# Substitutions in a nanobody designed against a Methylobacterium killer protein

Target, the killer protein from Methylobacterium: MIQSFHDSMTEAVFRGRCPKGFPADLFKAARRRLIALDGATALDDLKIPTSNRLHPLTADRAGQHAIAVNDQFRICFVWTDAGPERVEFTDYH

Starting binder, a 115-residue nanobody: QLQLVESGGGLVQAGGSMRLSCAASRNVIDDYVGWHRQAPGKQRELVAKIFRDETGYADSVKGRFTISRDNTKNTVYLQMNSLKVEDTAVYYCAAIDLDEGENYWGQGTQVTVSS

In silico complex, binder last:
């Protein structure tokens, strides 16, 4: 289960609200990924579907993983034994 | 709402085979569906999962268990081959509705593997 969010925008999307400034055409797809992340019991659960493109992050985000929403946006998180933390919807730099 | 009903459990000798069924009250192709098991005194663990055409397995059951889905019957199966005594557990079908964010669980079916 998700333990924490990086920001209120990501939390609002998870709870079923589309905040102002959020890409409305991505709201459903982003929320589906957040729901899948919340339900994951292990990091490897997120390898399915392969379109998640689950991968570790490096440099300033070392210790994080990401799953894709589309070619421009992703969900980043820290995986812990209690579940994902600091969950963040963001773009690729 | 989603209802899940497991069936097919029972007693089997080690080395034997058994197939579990999870009947869903609607189509579940777009849901995460999985089989979990809980042995006495142990934590519940994911055994196998299916989402659309993709499957995943716990290391302890790879090569022995196969998850599948028949969309015409709204049913998810777990084929268990080469059963071991340590496979003895209550097996639960579970689904995550990705649109509503709800988790659904069946009541479980007992599998007992005797030596």
């Amino acid at each position: 289960m998700i333990q924490s969010f990086h920001d209120s925008m990501t939390e609002a999307v998870f709870r079923g609200r589309c905040p102002k400034g959020f890409p409305a055409d991505l709201f459903k797809a982003a929320r589906r990924r957040l729901i899948a992340l919340d339900g994951a019991t292990a990091l490897d659960d997120l390898k399915i579907p392969t379109s998640n493109r689950l991968h570790p992050l490096t440099a300033d985000r070392a210790g994080q993983h990401a799953i894709a929403v589309n070619d421009q946006f992703r969900i980043c998180f820290v995986w812990t034994d209690a579940g994902p933390e600091r969950v963040e919807f963001t773009d690729y730099h | 709402q989603l209802q899940l009903v497991e069936s097919g459990g029972g007693l089997v000798q080690a080395g034997g085979s058994m197939r579990l069924s999870c009947a869903a009250s609607r189509n579940v192709i777009d849901d995460y569906v999985g089989w979990h098991r809980q042995a006495p005194g142990k934590q519940r663990e994911l055994v196998a999962k299916i989402f659309r055409d993709e499957t995943g397995y716990a290391d302890s059951v790879k090569g022995r268990f196969t998850i599948s889905r028949d969309n015409t019957k709204n049913t998810v199966y777990l084929q268990m081959n080469s059963l071991k005594v340590e496979d003895t557990a209550v097996y639960y079908c579970a689904a995550i509705d990705l649109d509503e964010g709800e988790n659904y669980w069946g009541q479980g079916t007992q599998v007992t593997v005797s030596s």

The target site comprises helical residues Lys28, Arg31, Arg32, Ile35, Ala36, Gly39, Asp45 and Thr50, and loop residues Thr41, Ile48 and Pro49. Initially, the binder's CDR3 lies against the stretch from Arg31 to Gly39, CDR2 meets Asp45 and Ile48 to Thr50, and CDR1 bridges the two.

All structures and binding changes come from a computational model, not from measurement. Numbering is sequential along each chain, not by an antibody scheme. Every substitution is in the binder, and each round is compared with the working design, the best so far.

## Round 1: p.Phe51Val + p.Glu54Asn + p.Asp99Tyr

Consider p.Phe51Val + p.Glu54Asn + p.Asp99Tyr: predicted affinity is greatly lowered. Beforehand, binder Phe51 rests on target Pro49, binder Glu54 hydrogen-bonds to target Thr50, and binder Asp99 forms a salt bridge with target Arg32. The variant loses a ring and both carboxylates and cannot be placed reliably, but no substitution can be singled out. The starting design stays.

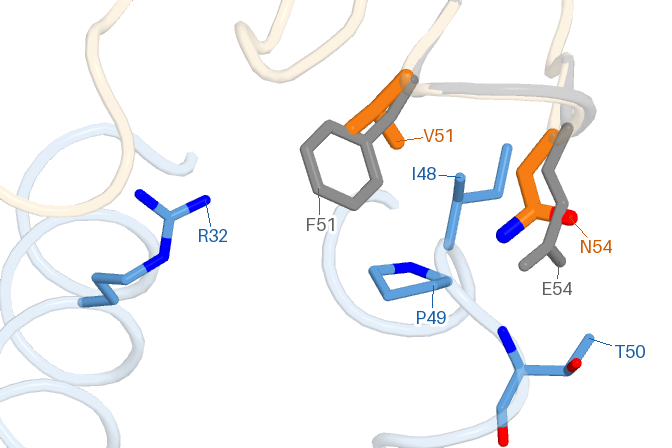
p.Glu54Asn and p.Phe51Val overlaid on the earlier pose near target Arg32, Ile48, Pro49 and Thr50, with old side chains gray, new ones orange and target residues blue. Dashes in these pictures mark polar contacts in a single prediction; a bond that most other predictions lack is treated as absent in the text.

## Round 2: p.Tyr32Arg

With p.Tyr32Arg, modelled binding deteriorates sharply. Binder Tyr32 lies against target Ala36 and Pro49 and hydrogen-bonds to the Ile48 backbone. Arginine yields no dependable pose, perhaps because in these surroundings its flexible, charged chain cannot replace the ring's packing.

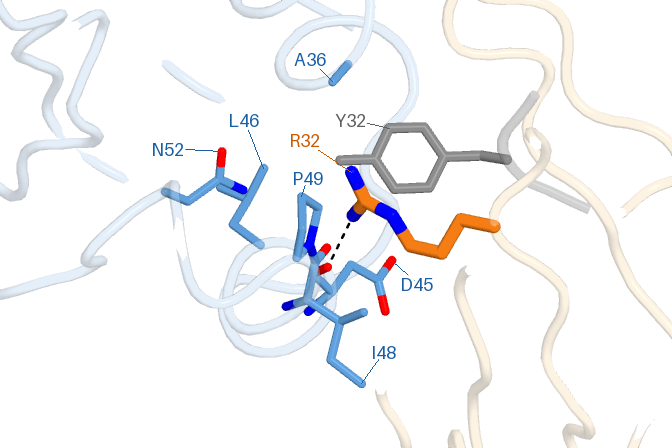
p.Tyr32Arg beside target Ala36, Asp45, Ile48 and Pro49.

## Round 3: p.Lys49His

It would seem that p.Lys49His leaves predicted affinity much lower. Binder Lys49 touches target Ile48 and donates a hydrogen bond to the Asp45 backbone. The shorter histidine may not reach that backbone, although the variant's placement is too uncertain to tell.

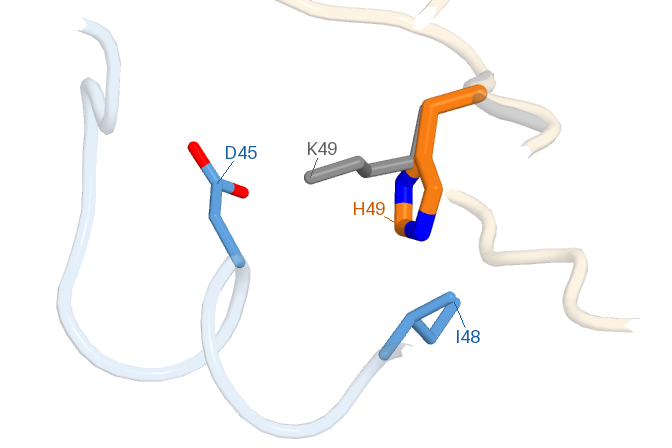
p.Lys49His overlaid on the earlier pose, with target Asp45 and Ile48.

## Round 4: p.Gly56Ser + p.Leu98Met + p.Asn103His

The outcome of p.Gly56Ser + p.Leu98Met + p.Asn103His is no real change in computed binding. Binder Met98 covers target Arg32, Ile35 and Ala36 as leucine does, suggesting that either hydrophobic chain fits. Binder Ser56 meets target Ile48 more fully than glycine, and binder His103 grazes target Gly39. None is carried forward.

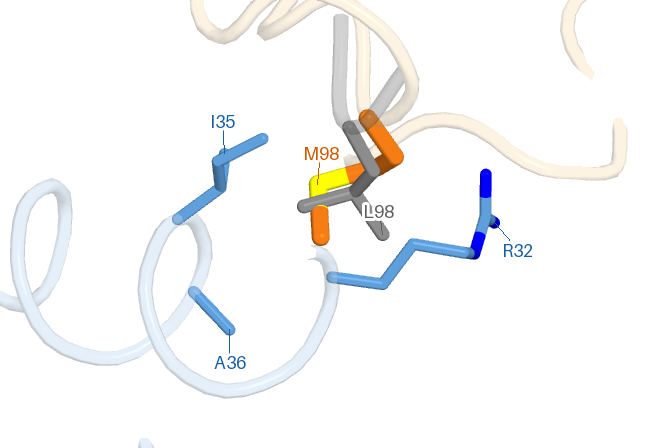
p.Leu98Met with target Arg32, Ile35 and Ala36.

## Round 5: p.Glu54Leu

If p.Glu54Leu is made, the binder is expected to bind far worse. Binder Glu54 lies along target Ile48, Pro49 and Thr50, hydrogen-bonding to the threonine's backbone and side chain. Leucine's side chain cannot make these bonds, which may explain why no convincing pose emerges.

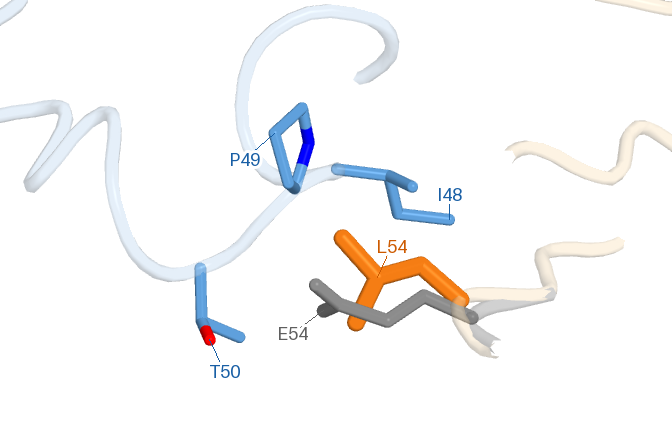
p.Glu54Leu overlaid on the earlier pose, with target Ile48, Pro49 and Thr50.

## Round 6: p.Glu54Thr

In mutant p.Glu54Thr, predicted binding is greatly diminished, and the pose is again uncertain. Threonine can hydrogen-bond, but it is short and uncharged. Polarity alone seems insufficient to engage target Thr50 as glutamate does.

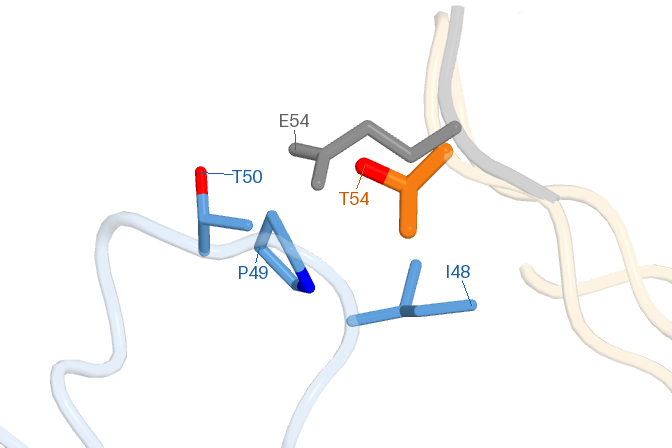
p.Glu54Thr overlaid on the earlier pose, with target Ile48, Pro49 and Thr50.

## Round 7: p.Ile96Leu

Consider p.Ile96Leu: predicted affinity is raised. Binder Ile96 sits against target Gly39, whereas leucine contacts target Ile35. Moving the branch one carbon outward probably gives better hydrophobic packing, since Ile35 offers a side chain and glycine has none. Leu96 enters the working design.

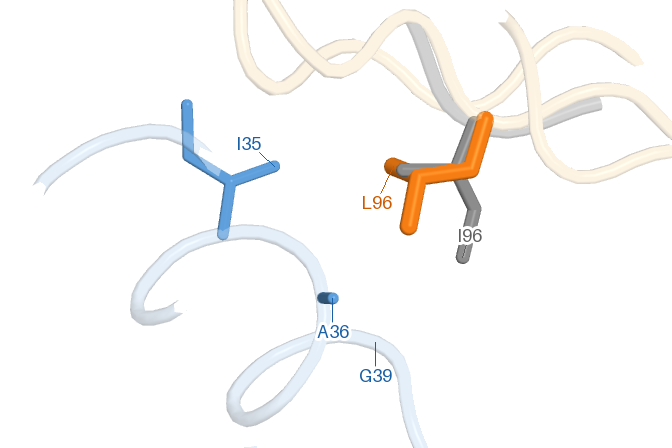
p.Ile96Leu with target Ile35, Ala36 and Gly39.

## Round 8: p.Ile29Glu + p.Lys49His + p.Phe51Ile

With p.Ile29Glu + p.Lys49His + p.Phe51Ile, modelled binding deteriorates severely. In the working design, Lys49 now forms a salt bridge with target Asp45 and a hydrogen bond to the Asp44 backbone, while binder Phe51 rests on target Pro49. Binder Ile29 has no consistent target contact. The variant lacks a reliable pose, so the cause is unresolved.

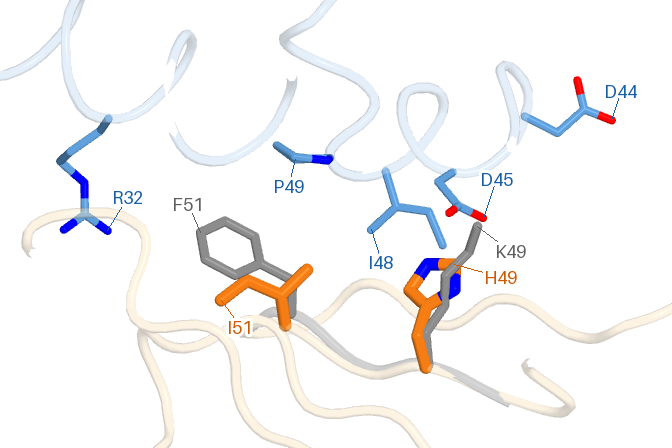
p.Lys49His and p.Phe51Ile overlaid on the earlier pose, with target Asp44, Asp45, Ile48 and Pro49.

## Round 9: p.Lys49His + p.Phe51Ile + p.Asn103His

It would seem that p.Lys49His + p.Phe51Ile + p.Asn103His leaves predicted affinity higher. Binder His49 exchanges lysine's polar bonds for packing against target Asp45, keeping contact with Ile48. Binder Ile51 reaches target Ile48 as well as Pro49, and binder His103 brushes target Gly39. All three are carried forward.

Closer packing around target Ile48 may contribute, but no substitution is isolated. This variant differs from that of round 8 only at binder positions 29 and 103, so Glu29 may be harmful, His103 helpful, or both.

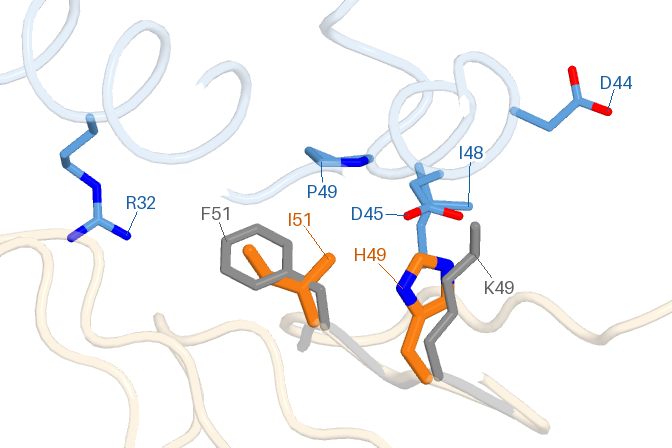
p.Lys49His and p.Phe51Ile with target Asp44, Asp45, Ile48 and Pro49.

## Round 10: p.Ile51Val

The outcome of p.Ile51Val is a large loss of computed binding. Valine still touches target Ile48 and Pro49, so the contacts do not explain the loss. Being one carbon smaller, it may fill the space less well.

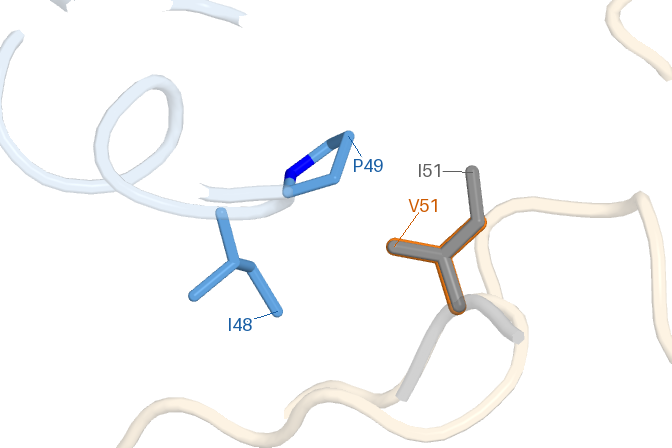
p.Ile51Val with target Ile48 and Pro49.

## Round 11: p.Ile50Tyr

If p.Ile50Tyr is made, the binder is expected to bind far worse. Binder Ile50 only skims target Ile48, yet the variant has no trustworthy placement. The bulky ring may disturb CDR2, including the flanking contact residues His49 and Ile51.

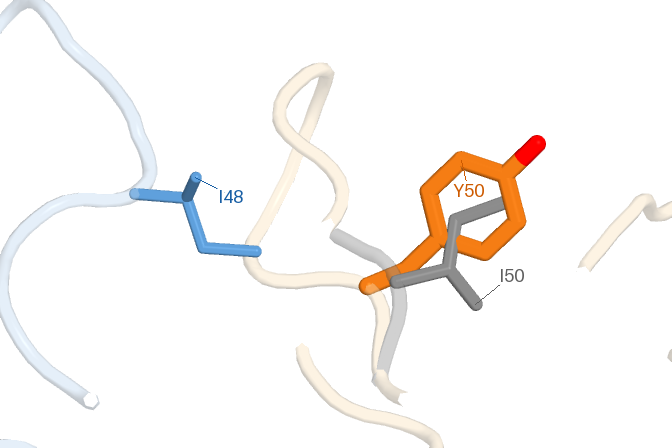
p.Ile50Tyr overlaid on the earlier pose, with target Ile48.

## Round 12: p.Gly101Ala

In mutant p.Gly101Ala, predicted binding is strongly diminished. Binder Gly101 lightly touches target Ile35, whereas the variant docks differently, with Ala101 against target Ser8, Met9 and Pro19. The original pose may depend on glycine's small size or backbone freedom.

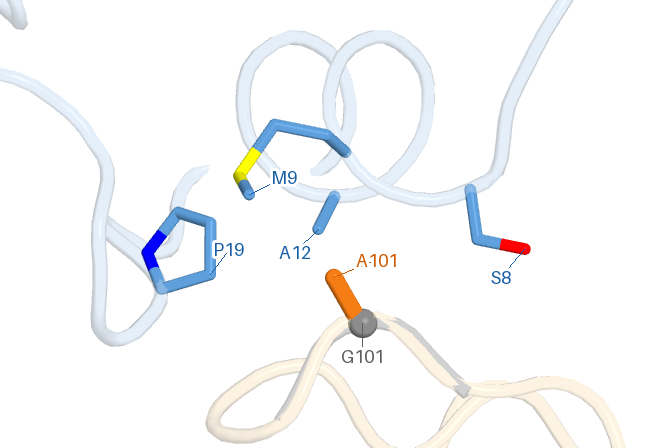
p.Gly101Ala with the old binder overlaid on the new pose, near target Ser8, Met9, Ala12 and Pro19.

## Round 13: p.His49Lys + p.Ile51Val + p.Leu96Ile

Consider p.His49Lys + p.Ile51Val + p.Leu96Ile: predicted affinity is greatly lowered. Binder Lys49 gains hydrogen bonds to the target backbone at Asp45 and Ile48, but binder Val51 loses target Ile48, and binder Ile96 trades target Ile35 for Gly39. Binder Tyr32 and Glu54 also lose their contacts with target Ile48. The new bonds apparently cannot offset these combined losses.

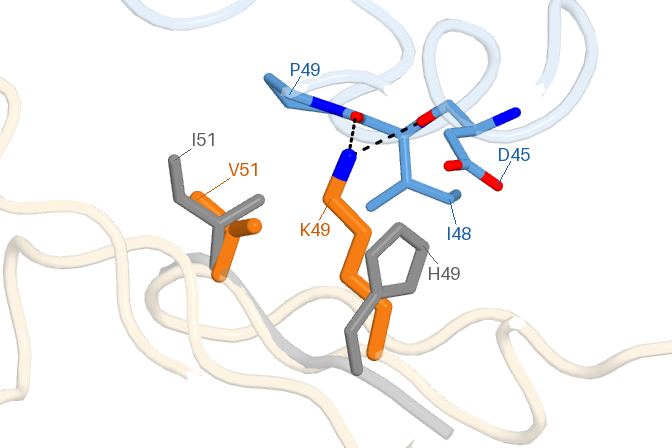
p.His49Lys and p.Ile51Val with target Asp45, Ile48 and Pro49.

## Round 14: p.Glu54Met

With p.Glu54Met, modelled binding deteriorates sharply, and no clear pose emerges. Methionine approximates glutamate's length but cannot reproduce its hydrogen bonds to target Thr50. Together with the leucine and threonine results, this suggests that both reach and the carboxylate matter.

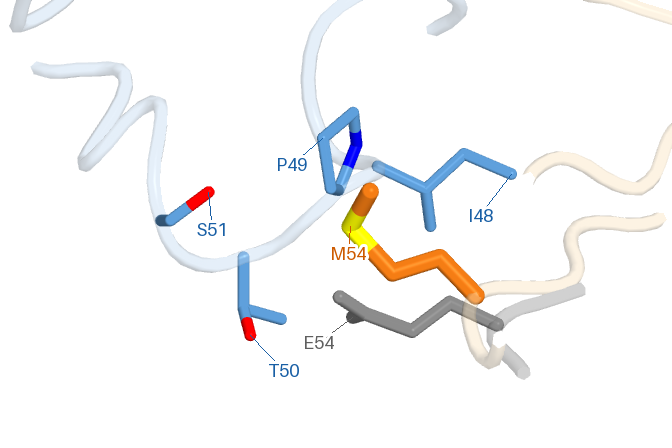
p.Glu54Met overlaid on the earlier pose, with target Ile48, Pro49, Thr50 and Ser51.

## Round 15: p.Val28Ile + p.Ile51Phe + p.Leu96Ile

It would seem that p.Val28Ile + p.Ile51Phe + p.Leu96Ile leaves predicted affinity much lower. Binder position 28 has no lasting target contact either way. Binder Phe51 gives up target Ile48, binder Ile96 shifts from target Ile35 to Gly39, and the binder's Asp30 backbone loses its hydrogen bond to target Arg32. Any of these losses may contribute, and the round 9 design stays.

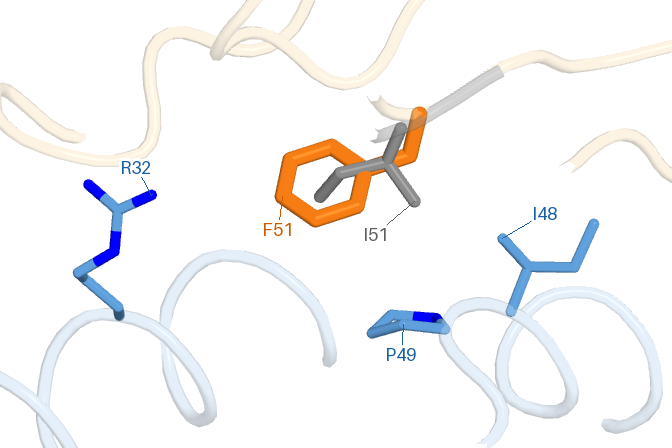
p.Ile51Phe with target Arg32, Ile48 and Pro49.

## Round 16: p.Tyr32Arg

The outcome of p.Tyr32Arg is a gain in computed binding, and it is kept. Binder Arg32 gives up tyrosine's packing against target Ala36 and Ile48, but hydrogen-bonds to the target backbone at Asp45 as well as Ile48. Its guanidinium group is well suited to backbone carbonyls. The contrast with round 2 suggests that it needs some or all of the intervening substitutions.

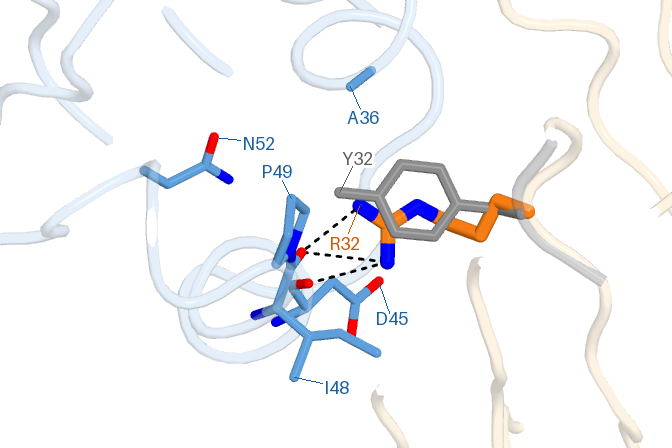
p.Tyr32Arg with target Ala36, Asp45, Ile48 and Pro49.

## The resulting design

The best design carries p.Tyr32Arg + p.Lys49His + p.Phe51Ile + p.Ile96Leu + p.Asn103His. Its interface is modelled with confidence, and it is predicted to bind far better than the starting design.

Final sequence: QLQLVESGGGLVQAGGSMRLSCAASRNVIDDRVGWHRQAPGKQRELVAHIIRDETGYADSVKGRFTISRDNTKNTVYLQMNSLKVEDTAVYYCAALDLDEGEHYWGQGTQVTVSS

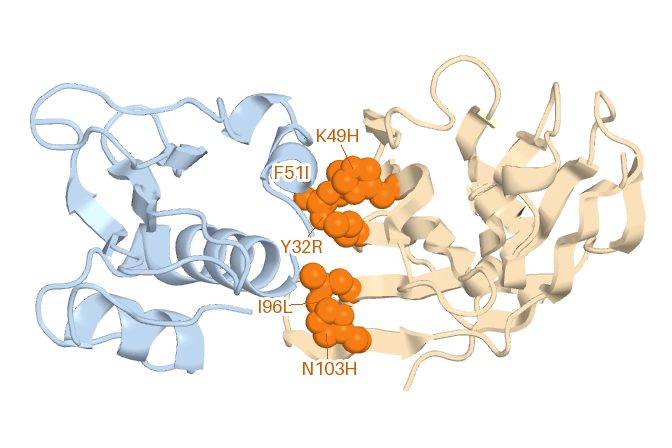
The whole final complex, with the target pale blue, the binder pale orange and side chains that differ from the start as orange spheres.

## What this target wants from a binder

Around target Asp45 to Thr50, the predictions favor close packing combined with hydrogen bonds to the backbone. In the binder, this means glutamate at 54, isoleucine at 51, histidine at 49 and arginine at 32. The last two depend on context, since each is strongly disfavored alone in the starting design.

Along the helix bearing target Ile35, the predictions favor hydrophobic binder side chains: leucine at 96, and leucine or methionine at 98. Binder Asp99 supplies a salt bridge to target Arg32, though its contribution is never isolated.

The predictions argue against replacing binder Glu54 with an uncharged residue, shrinking Ile51 to valine, placing tyrosine at 50, or replacing Gly101 with alanine. The last two show that positions with little target contact can still be sensitive to substitution.